The target is an SDR family NAD(P)-dependent oxidoreductase from Halobacillus.

Target sequence: MRRDTIAVVTEASEGLGRVAALQLAAEGASLAVTGYSEDIFLLKEVLEQKGAARVLAFQADVTEENDMEHVVQAACNAFGGVDVLVTHTHFEDSGPLESVTVEEWQRTYERNVQGIFLPVKAVFPVMKKQSSGKIVGALQHPAGQTSVLNSSGMAAVESFMQAFAEEAGPCGVQPVMVYVPVDESQRPNSDAITEAWTRTFTTVLEDSSPVTVQHIQTGG

Starting minibinder: MTLEERLSDLPGILVRVEIGEGGETVVNNYLLNPDGSVYLIAIFIFLPSFTEDEIEAEIRRFAKRVAR

The predicted pose of the binder on its target:
Amino acid sequence: MRRDTIAVVTEASEGLGRVAALQLAAEGASLAVTGYSEDIFLLKEVLEQKGAARVLAFQADVTEENDMEHVVQAACNAFGGVDVLVTHTHFEDSGPLESVTVEEWQRTYERNVQGIFLPVKAVFPVMKKQSSGKIVGALQHPAGQTSVLNSSGMAAVESFMQAFAEEAGPCGVQPVMVYVPVDESQRPNSDAITEAWTRTFTTVLEDSSPVTVQHIQTGG
Amino acid sequence: MTLEERLSDLPGILVRVEIGEGGETVVNNYLLNPDGSVYLIAIFIFLPSFTEDEIEAEIRRFAKRVAR
Repeated sequence: MRRDTIAVVTEASEGLGRVAALQLAAEGASLAVTGYSEDIFLLKEVLEQKGAARVLAFQADVTEENDMEHVVQAACNAFGGVDVLVTHTHFEDSGPLESVTVEEWQRTYERNVQGIFLPVKAVFPVMKKQSSGKIVGALQHPAGQTSVLNSSGMAAVESFMQAFAEEAGPCGVQPVMVYVPVDESQRPNSDAITEAWTRTFTTVLEDSSPVTVQHIQTGG
Repeated sequence: MTLEERLSDLPGILVRVEIGEGGETVVNNYLLNPDGSVYLIAIFIFLPSFTEDEIEAEIRRFAKRVAR
């Protein structure tokens, strides 16, 4: 009877990943979740209580290719495939060029670019064989004109996903970017972000096919 | 003009705007294919304090990046 979504959620202990995992669990999904620290094992029971059909939890690093390959293979072995990959990151405020250290640059690209690339690379062969799959790349970032570090890192992820979408589309695999701009004039509101993300994520999961322009018209 | 109408001039991209129950603005961006089909490629989630001008600026910035 399990026709429920099979999902891999990276960095699920916190942020947008945690919210996505909780939403998927509430909908009865089978989940493979990763987190950098041992906290991920606490999340497994939370997701099961929330309604997940089955949960595998991995202490894993999104910047390590072998870790991502292991997680995806384990999900395939346990659940029979992967319908959705949710990967996400956030870009923090950064200063002008002269204040950006090489270490800050390297860390940002490793976490925010490689950390999106490697999960996508790991899951695509599985989704290609299925002729189906959805890949969600979610970015929380400063609104407006942003620093050289953030601007270049975001462009790298966008360009990767855009080029990948041309390769993925013919295989029945749909990458979708979700942007959550944050303005310094706004108060951080985790409840508002959580509610908006939950509602939007459900829409992303339900949108599974091309739609002609005529079918989108409201009957004008 | 509505925000959706203001964004209707983007070549190759169809924009749909939804207002959530919490006041958030959700902007769905679809790639328009020559055969008339569309694919959802990007969603933006703007918290309620964003003005329509700020939202439009973000979407136009995005459209420039993907229209190349």

Every structure and binding effect described here was predicted by computation, not measured.

## Variant 1: Glu24Asp

Glu24Asp, in the binder's second strand, was predicted to strengthen binding over the starting design. The shorter acid kept both the contact with target Ala196 and the salt bridge to target Arg199. Elsewhere, the binder gained contacts with target Ser209 and Val213, while its Ile43 and Phe50 lost target Val178 and Asp183, respectively. The benefit may have come from this wider adjustment. The edit was carried forward.

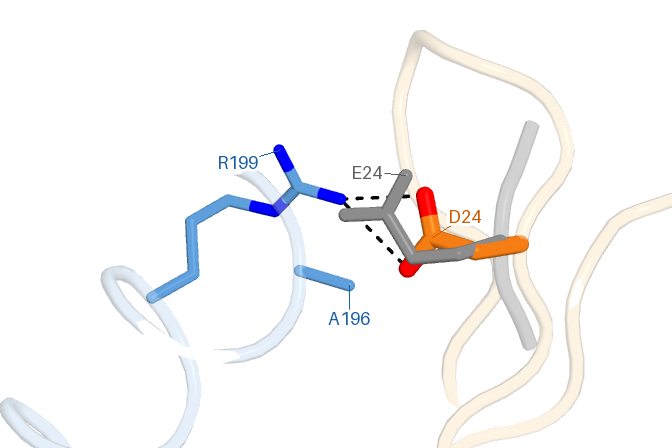
Glu24Asp beside target Ala196 and Arg199, with the old side chain gray, the new one orange and target residues blue. Dashes in these pictures mark polar contacts in a single prediction; the description keeps to bonds found in a majority of the models.

## Variant 2: Ile43Leu

Computed binding went down with Ile43Leu, in the third strand. Leucine preserved the backbone hydrogen bonds to target Met177 and Tyr179, still touched Thr200 and added Val178. However, the binder shifted, and its Val38 lost a backbone hydrogen bond to target Val211. Isoleucine branches next to the backbone and favors strands, so it may have held this segment in a more suitable shape. Ile43 stayed.

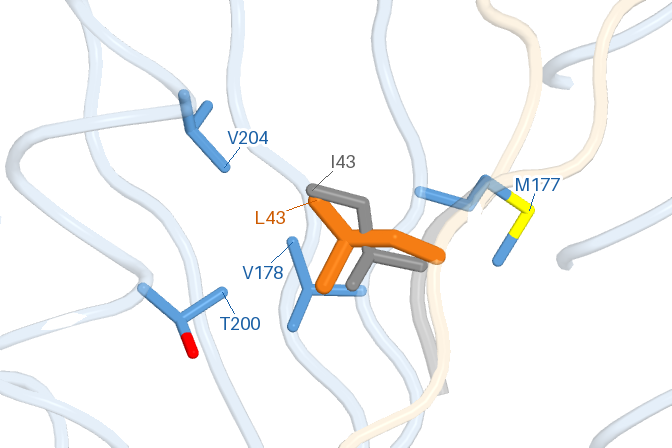
Ile43Leu with target Met177, Val178, Thr200 and Val204.

## Variant 3: Ser37Thr

The loop edit Ser37Thr was predicted to be beneficial. Serine had only grazed target Pro210 and Val211, whereas threonine settled against Val211, probably because its extra methyl group suited that nonpolar neighbor. Binder Phe62 also gained contact with target Glu158. This variant became the best design so far.

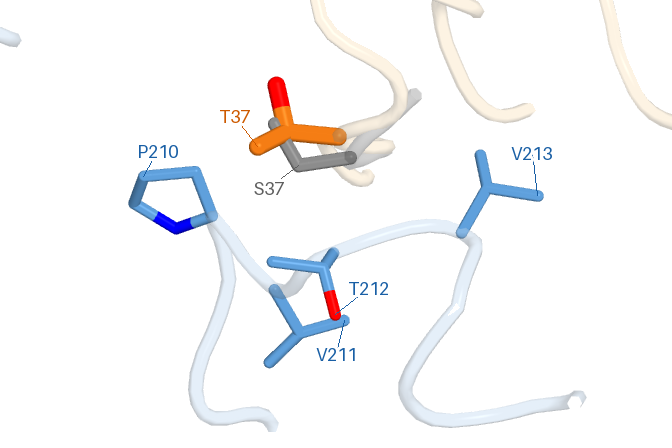
Ser37Thr beside the target stretch from Pro210 to Val213.

## Variant 4: Tyr30Phe

The predicted effect of Tyr30Phe, in the second strand, was strongly negative. Tyrosine had lightly brushed target Asp207 and Ser209, but phenylalanine made no lasting contact. Binder Thr37 also lost target Val211, and binder Tyr39 lost target Gln174 and Ser209. The hydroxyl may have helped seat the binder beside polar neighbors in this pose, although such faint contacts hardly explain so large a drop. The edit was discarded.

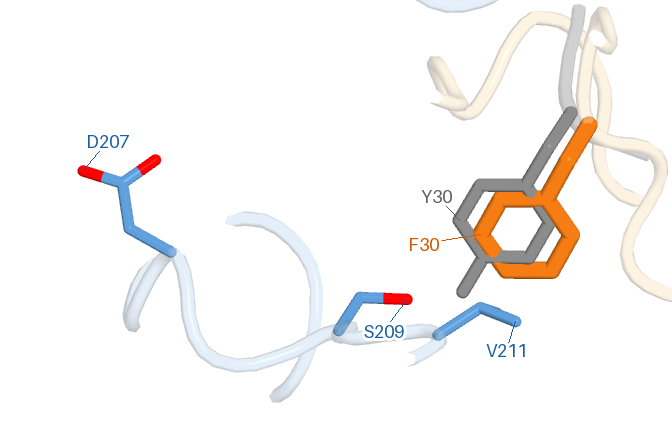
Tyr30Phe with target Asp207, Ser209 and Val211.

## Variant 5: Leu40Asp

Leu40Asp, in the third strand, was predicted to weaken binding. Leucine had rested against target Val176 and Asp207, with hydrogen bonds from its backbone to Gln174 and Ser209. Aspartate made only glancing contacts, plausibly because a charged group is costly to bury beside valine. Binder Glu21 and Asp24 also ended up near target Glu195, where like charges could repel. Leu40 was retained.

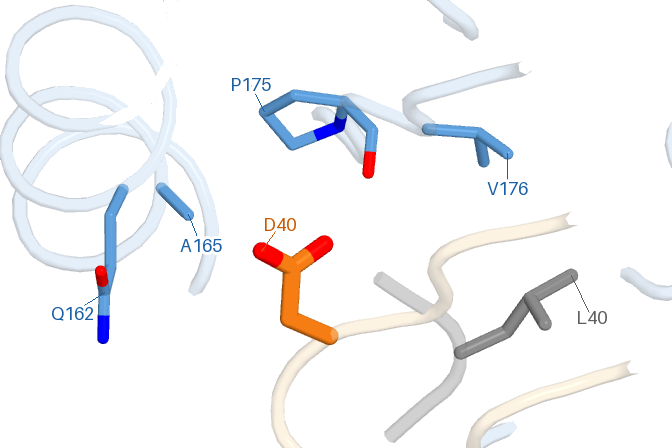
Leu40Asp, with the old binder laid onto the new pose, near target Gln162, Ala165, Pro175 and Val176.

## Variant 6: Ile41Pro

With Ile41Pro, also in the third strand, computed binding went up. Proline kept the backbone hydrogen bond to target Met177 and added contact with Val176. Proline often disrupts strands because it lacks an amide hydrogen, but its carbonyl can still accept a hydrogen bond.

The surroundings rearranged too. Binder Leu31 and Tyr39 engaged target Gln162, while binder Thr37 and Val38 gave up their interactions with target Val211, and Tyr39 left target Gln174. The rigid ring may have favored this new seating. The edit joined Glu24Asp and Ser37Thr in the best design so far.

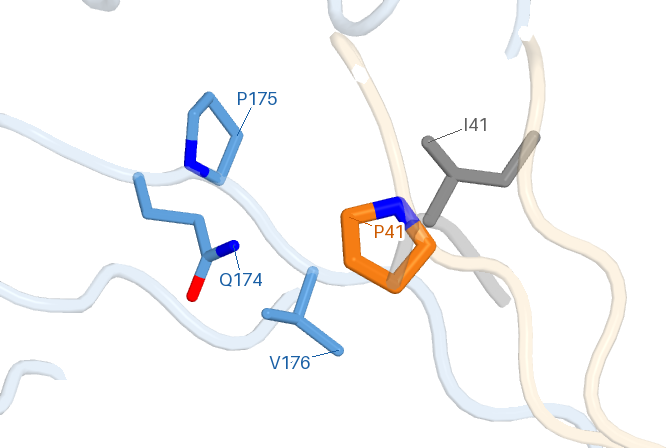
Ile41Pro alongside target Gln174, Pro175 and Val176.

## Variant 7: Arg61Glu

Arg61Glu, in the binder's second helix, was predicted to be neutral. Arginine had leaned on target Gly144 without forming a salt bridge, and glutamate found no stable partner. Tolerance of a charge reversal suggests that the original contact contributed little. The edit was not kept.

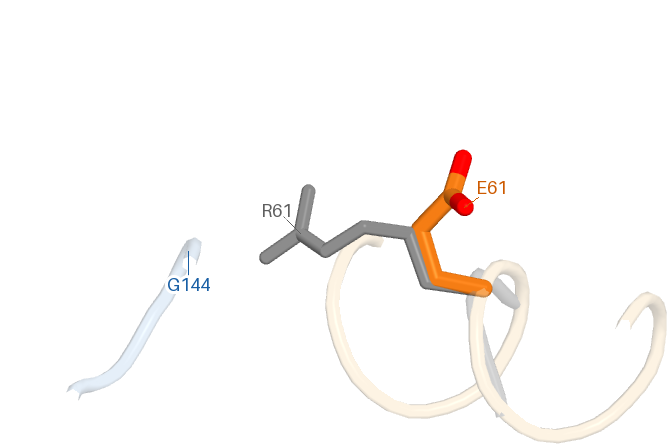
Arg61Glu near target Gly144.

## Variant 8: Leu47Asp

Computed binding stayed about level with the loop edit Leu47Asp. Leucine had touched target Ala192 and Ile193. Aspartate retained Ile193, and binder Pro48 took over the contact with Ala192. That compensation may explain why an acid was tolerated here, unlike at binder position 40. Leu47 remained.

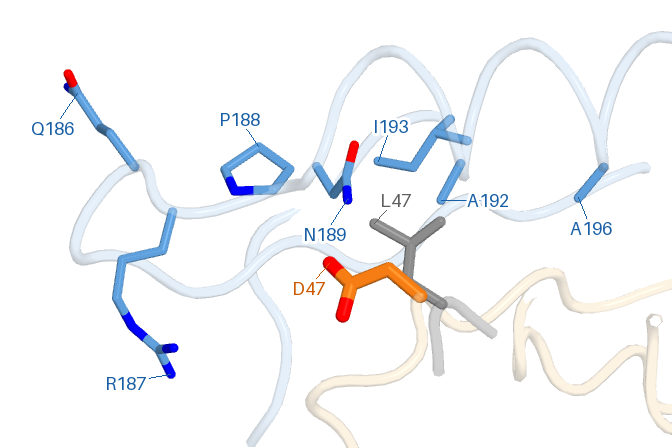
Leu47Asp with nearby target residues, including Ala192 and Ile193.

## Variant 9: Leu14Phe

In the first strand, Leu14Phe had essentially no predicted effect. Leucine had no persistent target contact in the best design so far, whereas the larger ring reached target Val213, Ile216 and Gln217. Binder Leu40 meanwhile lost target Val176, possibly offsetting the gain. The edit was left behind.

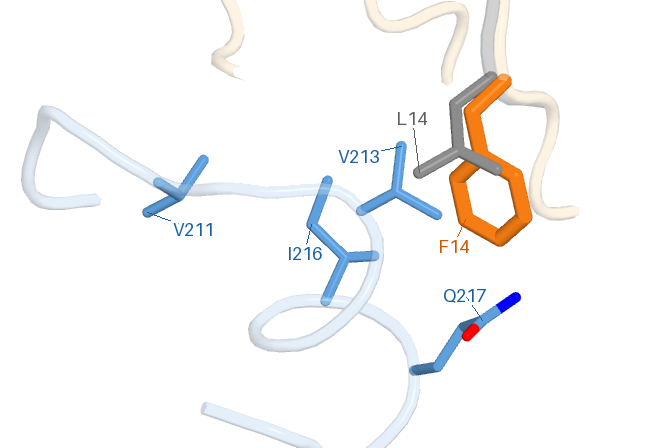
Leu14Phe with target Val211, Val213, Ile216 and Gln217.

## Variant 10: Val66Lys

Val66Lys, near the end of the second helix, was predicted to be deleterious. Valine had nestled against target Glu158 and Gln162, with a hydrogen bond from its backbone to Gln162. Lysine still touched Gln162 but lost that bond and formed no salt bridge with Glu158. A nearby opposite charge does not guarantee pairing, and the compact valine apparently fitted better, so it stayed.

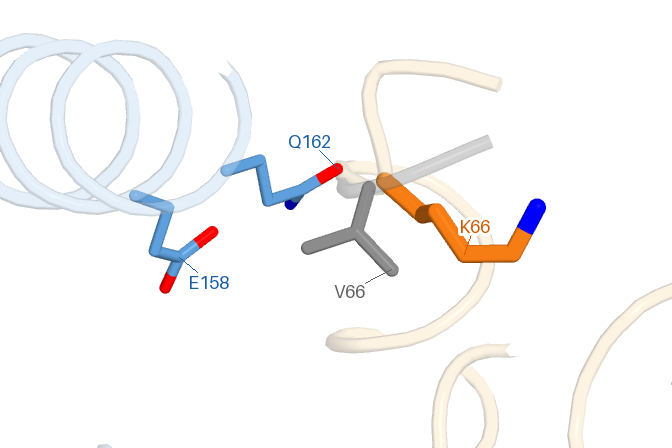
Val66Lys beside target Glu158 and Gln162.

## Variant 11: Glu58Asp

Glu58Asp, in the same helix, left computed binding about the same. Both acids formed a hydrogen bond to the backbone of target Gly144, suggesting that either length could serve. The design kept Glu58.

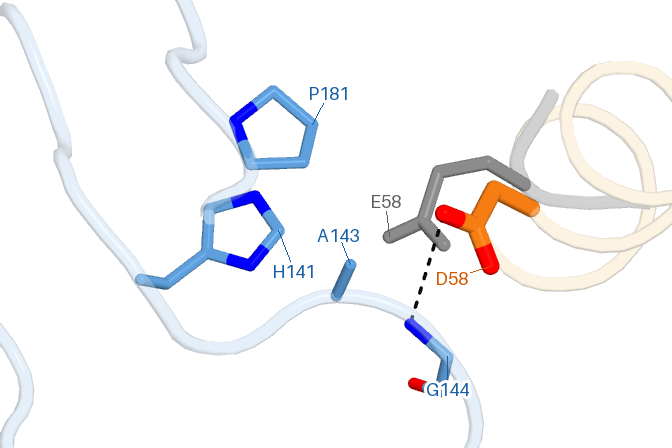
Glu58Asp with target His141, Ala143, Gly144 and Pro181.

## Variant 12: Tyr39Ala

The predicted effect of Tyr39Ala, in the third strand, was neutral. Tyrosine's packing and hydrogen bond with target Gln162 disappeared, leaving alanine just within reach of target Ala165. Binder Val66 also lost its hydrogen bond to Gln162. New contacts may have compensated, as binder Phe62 met target Glu158 and binder Arg65 met target Met154 and Ala155. The edit was not adopted.

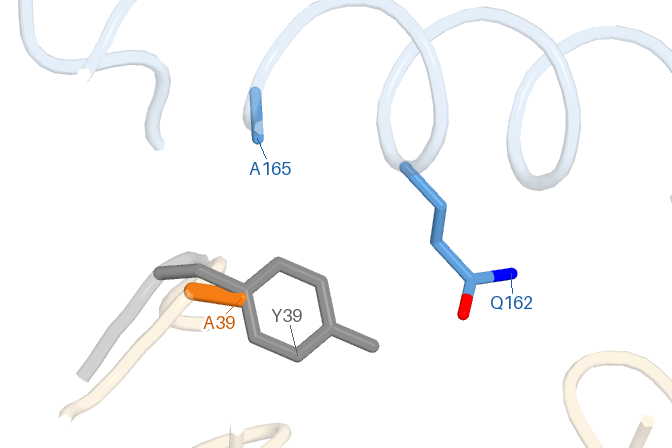
Tyr39Ala near target Gln162 and Ala165.

## Variant 13: Phe44Trp

The variant carrying Phe44Trp, in the third strand, was expected to bind about as well as the best design so far. Tryptophan preserved the contacts with target Tyr179 and Pro181 and extended to His141, while binder Phe50 lost target Val182. Either aromatic ring seemed sufficient to cover this surface, and Phe44 was retained.

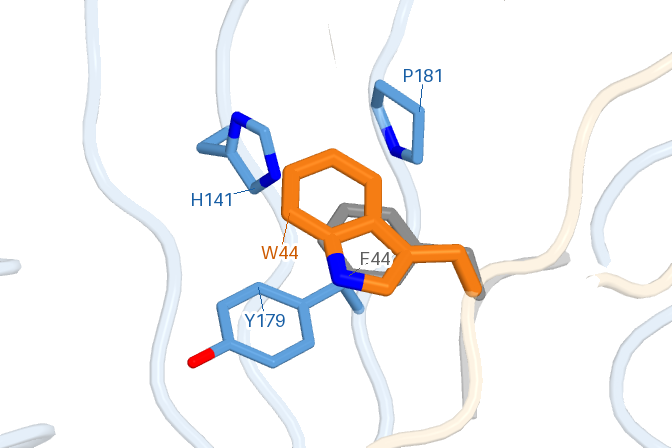
Phe44Trp against target His141, Tyr179 and Pro181.

## Variant 14: Gly36Tyr

Gly36Tyr, in a binder loop, was predicted to neither strengthen nor weaken binding. Glycine had made no consistent contact, while tyrosine lay against target Val213. Binder Glu54 also came close to target Asp183, so repulsion may have cancelled a small packing gain. Gly36 stayed.

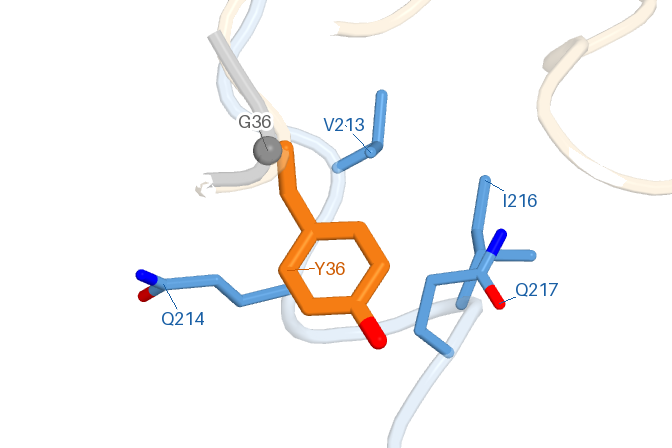
Gly36Tyr with target Val213, Gln214, Ile216 and Gln217.

## Variant 15: Tyr30Phe

Tyr30Phe, now made in the design containing Pro41, was predicted to be neutral. Here tyrosine rested on target Val211, and phenylalanine kept that contact and added Ile216. In variant 4, where the same edit was strongly deleterious in the prediction, tyrosine had faced the polar target residues Asp207 and Ser209. Only Ile41Pro distinguished the two parent designs, so it probably moved the ring into nonpolar surroundings where the hydroxyl was dispensable. The edit was not carried forward.

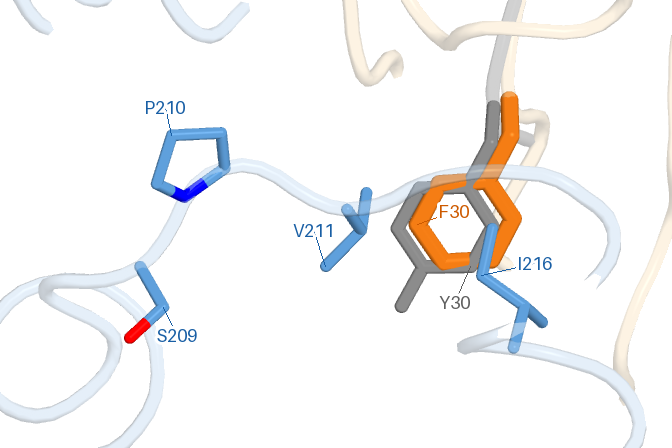
Tyr30Phe with target Ser209, Pro210, Val211 and Ile216.

The best design overall was variant 6, combining Glu24Asp, Ser37Thr and Ile41Pro. It was expected to be a much stronger binder than the starting design, and its interface was modelled with confidence.

Final sequence: MTLEERLSDLPGILVRVEIGEGGDTVVNNYLLNPDGTVYLPAIFIFLPSFTEDEIEAEIRRFAKRVAR

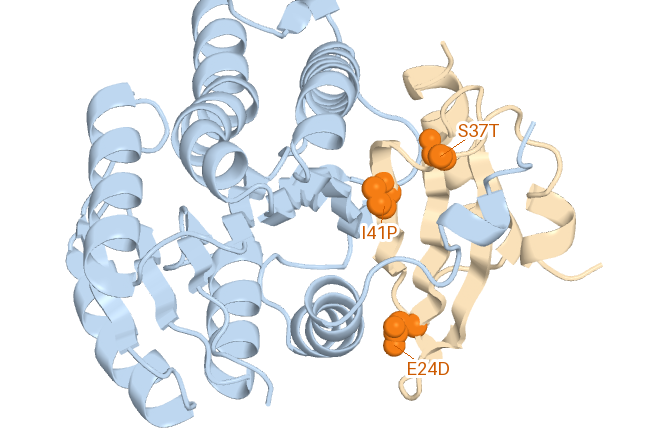
The whole final complex, with the target pale blue, the binder pale orange and the side chains changed by Glu24Asp, Ser37Thr and Ile41Pro as orange spheres.

Against this target, the predictions favored a binder strand whose backbone, at positions 41, 43 and 45, paired with target Met177 and Tyr179. Its side chains were largely nonpolar: leucine at 40 and proline at 41 against target Val176, isoleucine at 43, and an aromatic ring at 44 over target Tyr179 and Pro181. Binder Ile45, never varied, sat among target Val178, Val180 and Trp197.

Around that strand, the predictions favored a short acid at binder position 24 facing target Arg199, and a compact valine at 66 beside target Glu158 and Gln162. Threonine at 37 helped when introduced, although its contact with target Val211 did not persist. Binder Arg65 and Arg68 formed salt bridges with target Glu158 and Glu166, but their contributions were untested.

The predictions argued against aspartate at binder position 40, leucine at 43, lysine at 66, and removing the Tyr30 hydroxyl while it faced polar target residues. Larger aromatic side chains at 14, 36 and 44 reached more of the target without improving computed binding.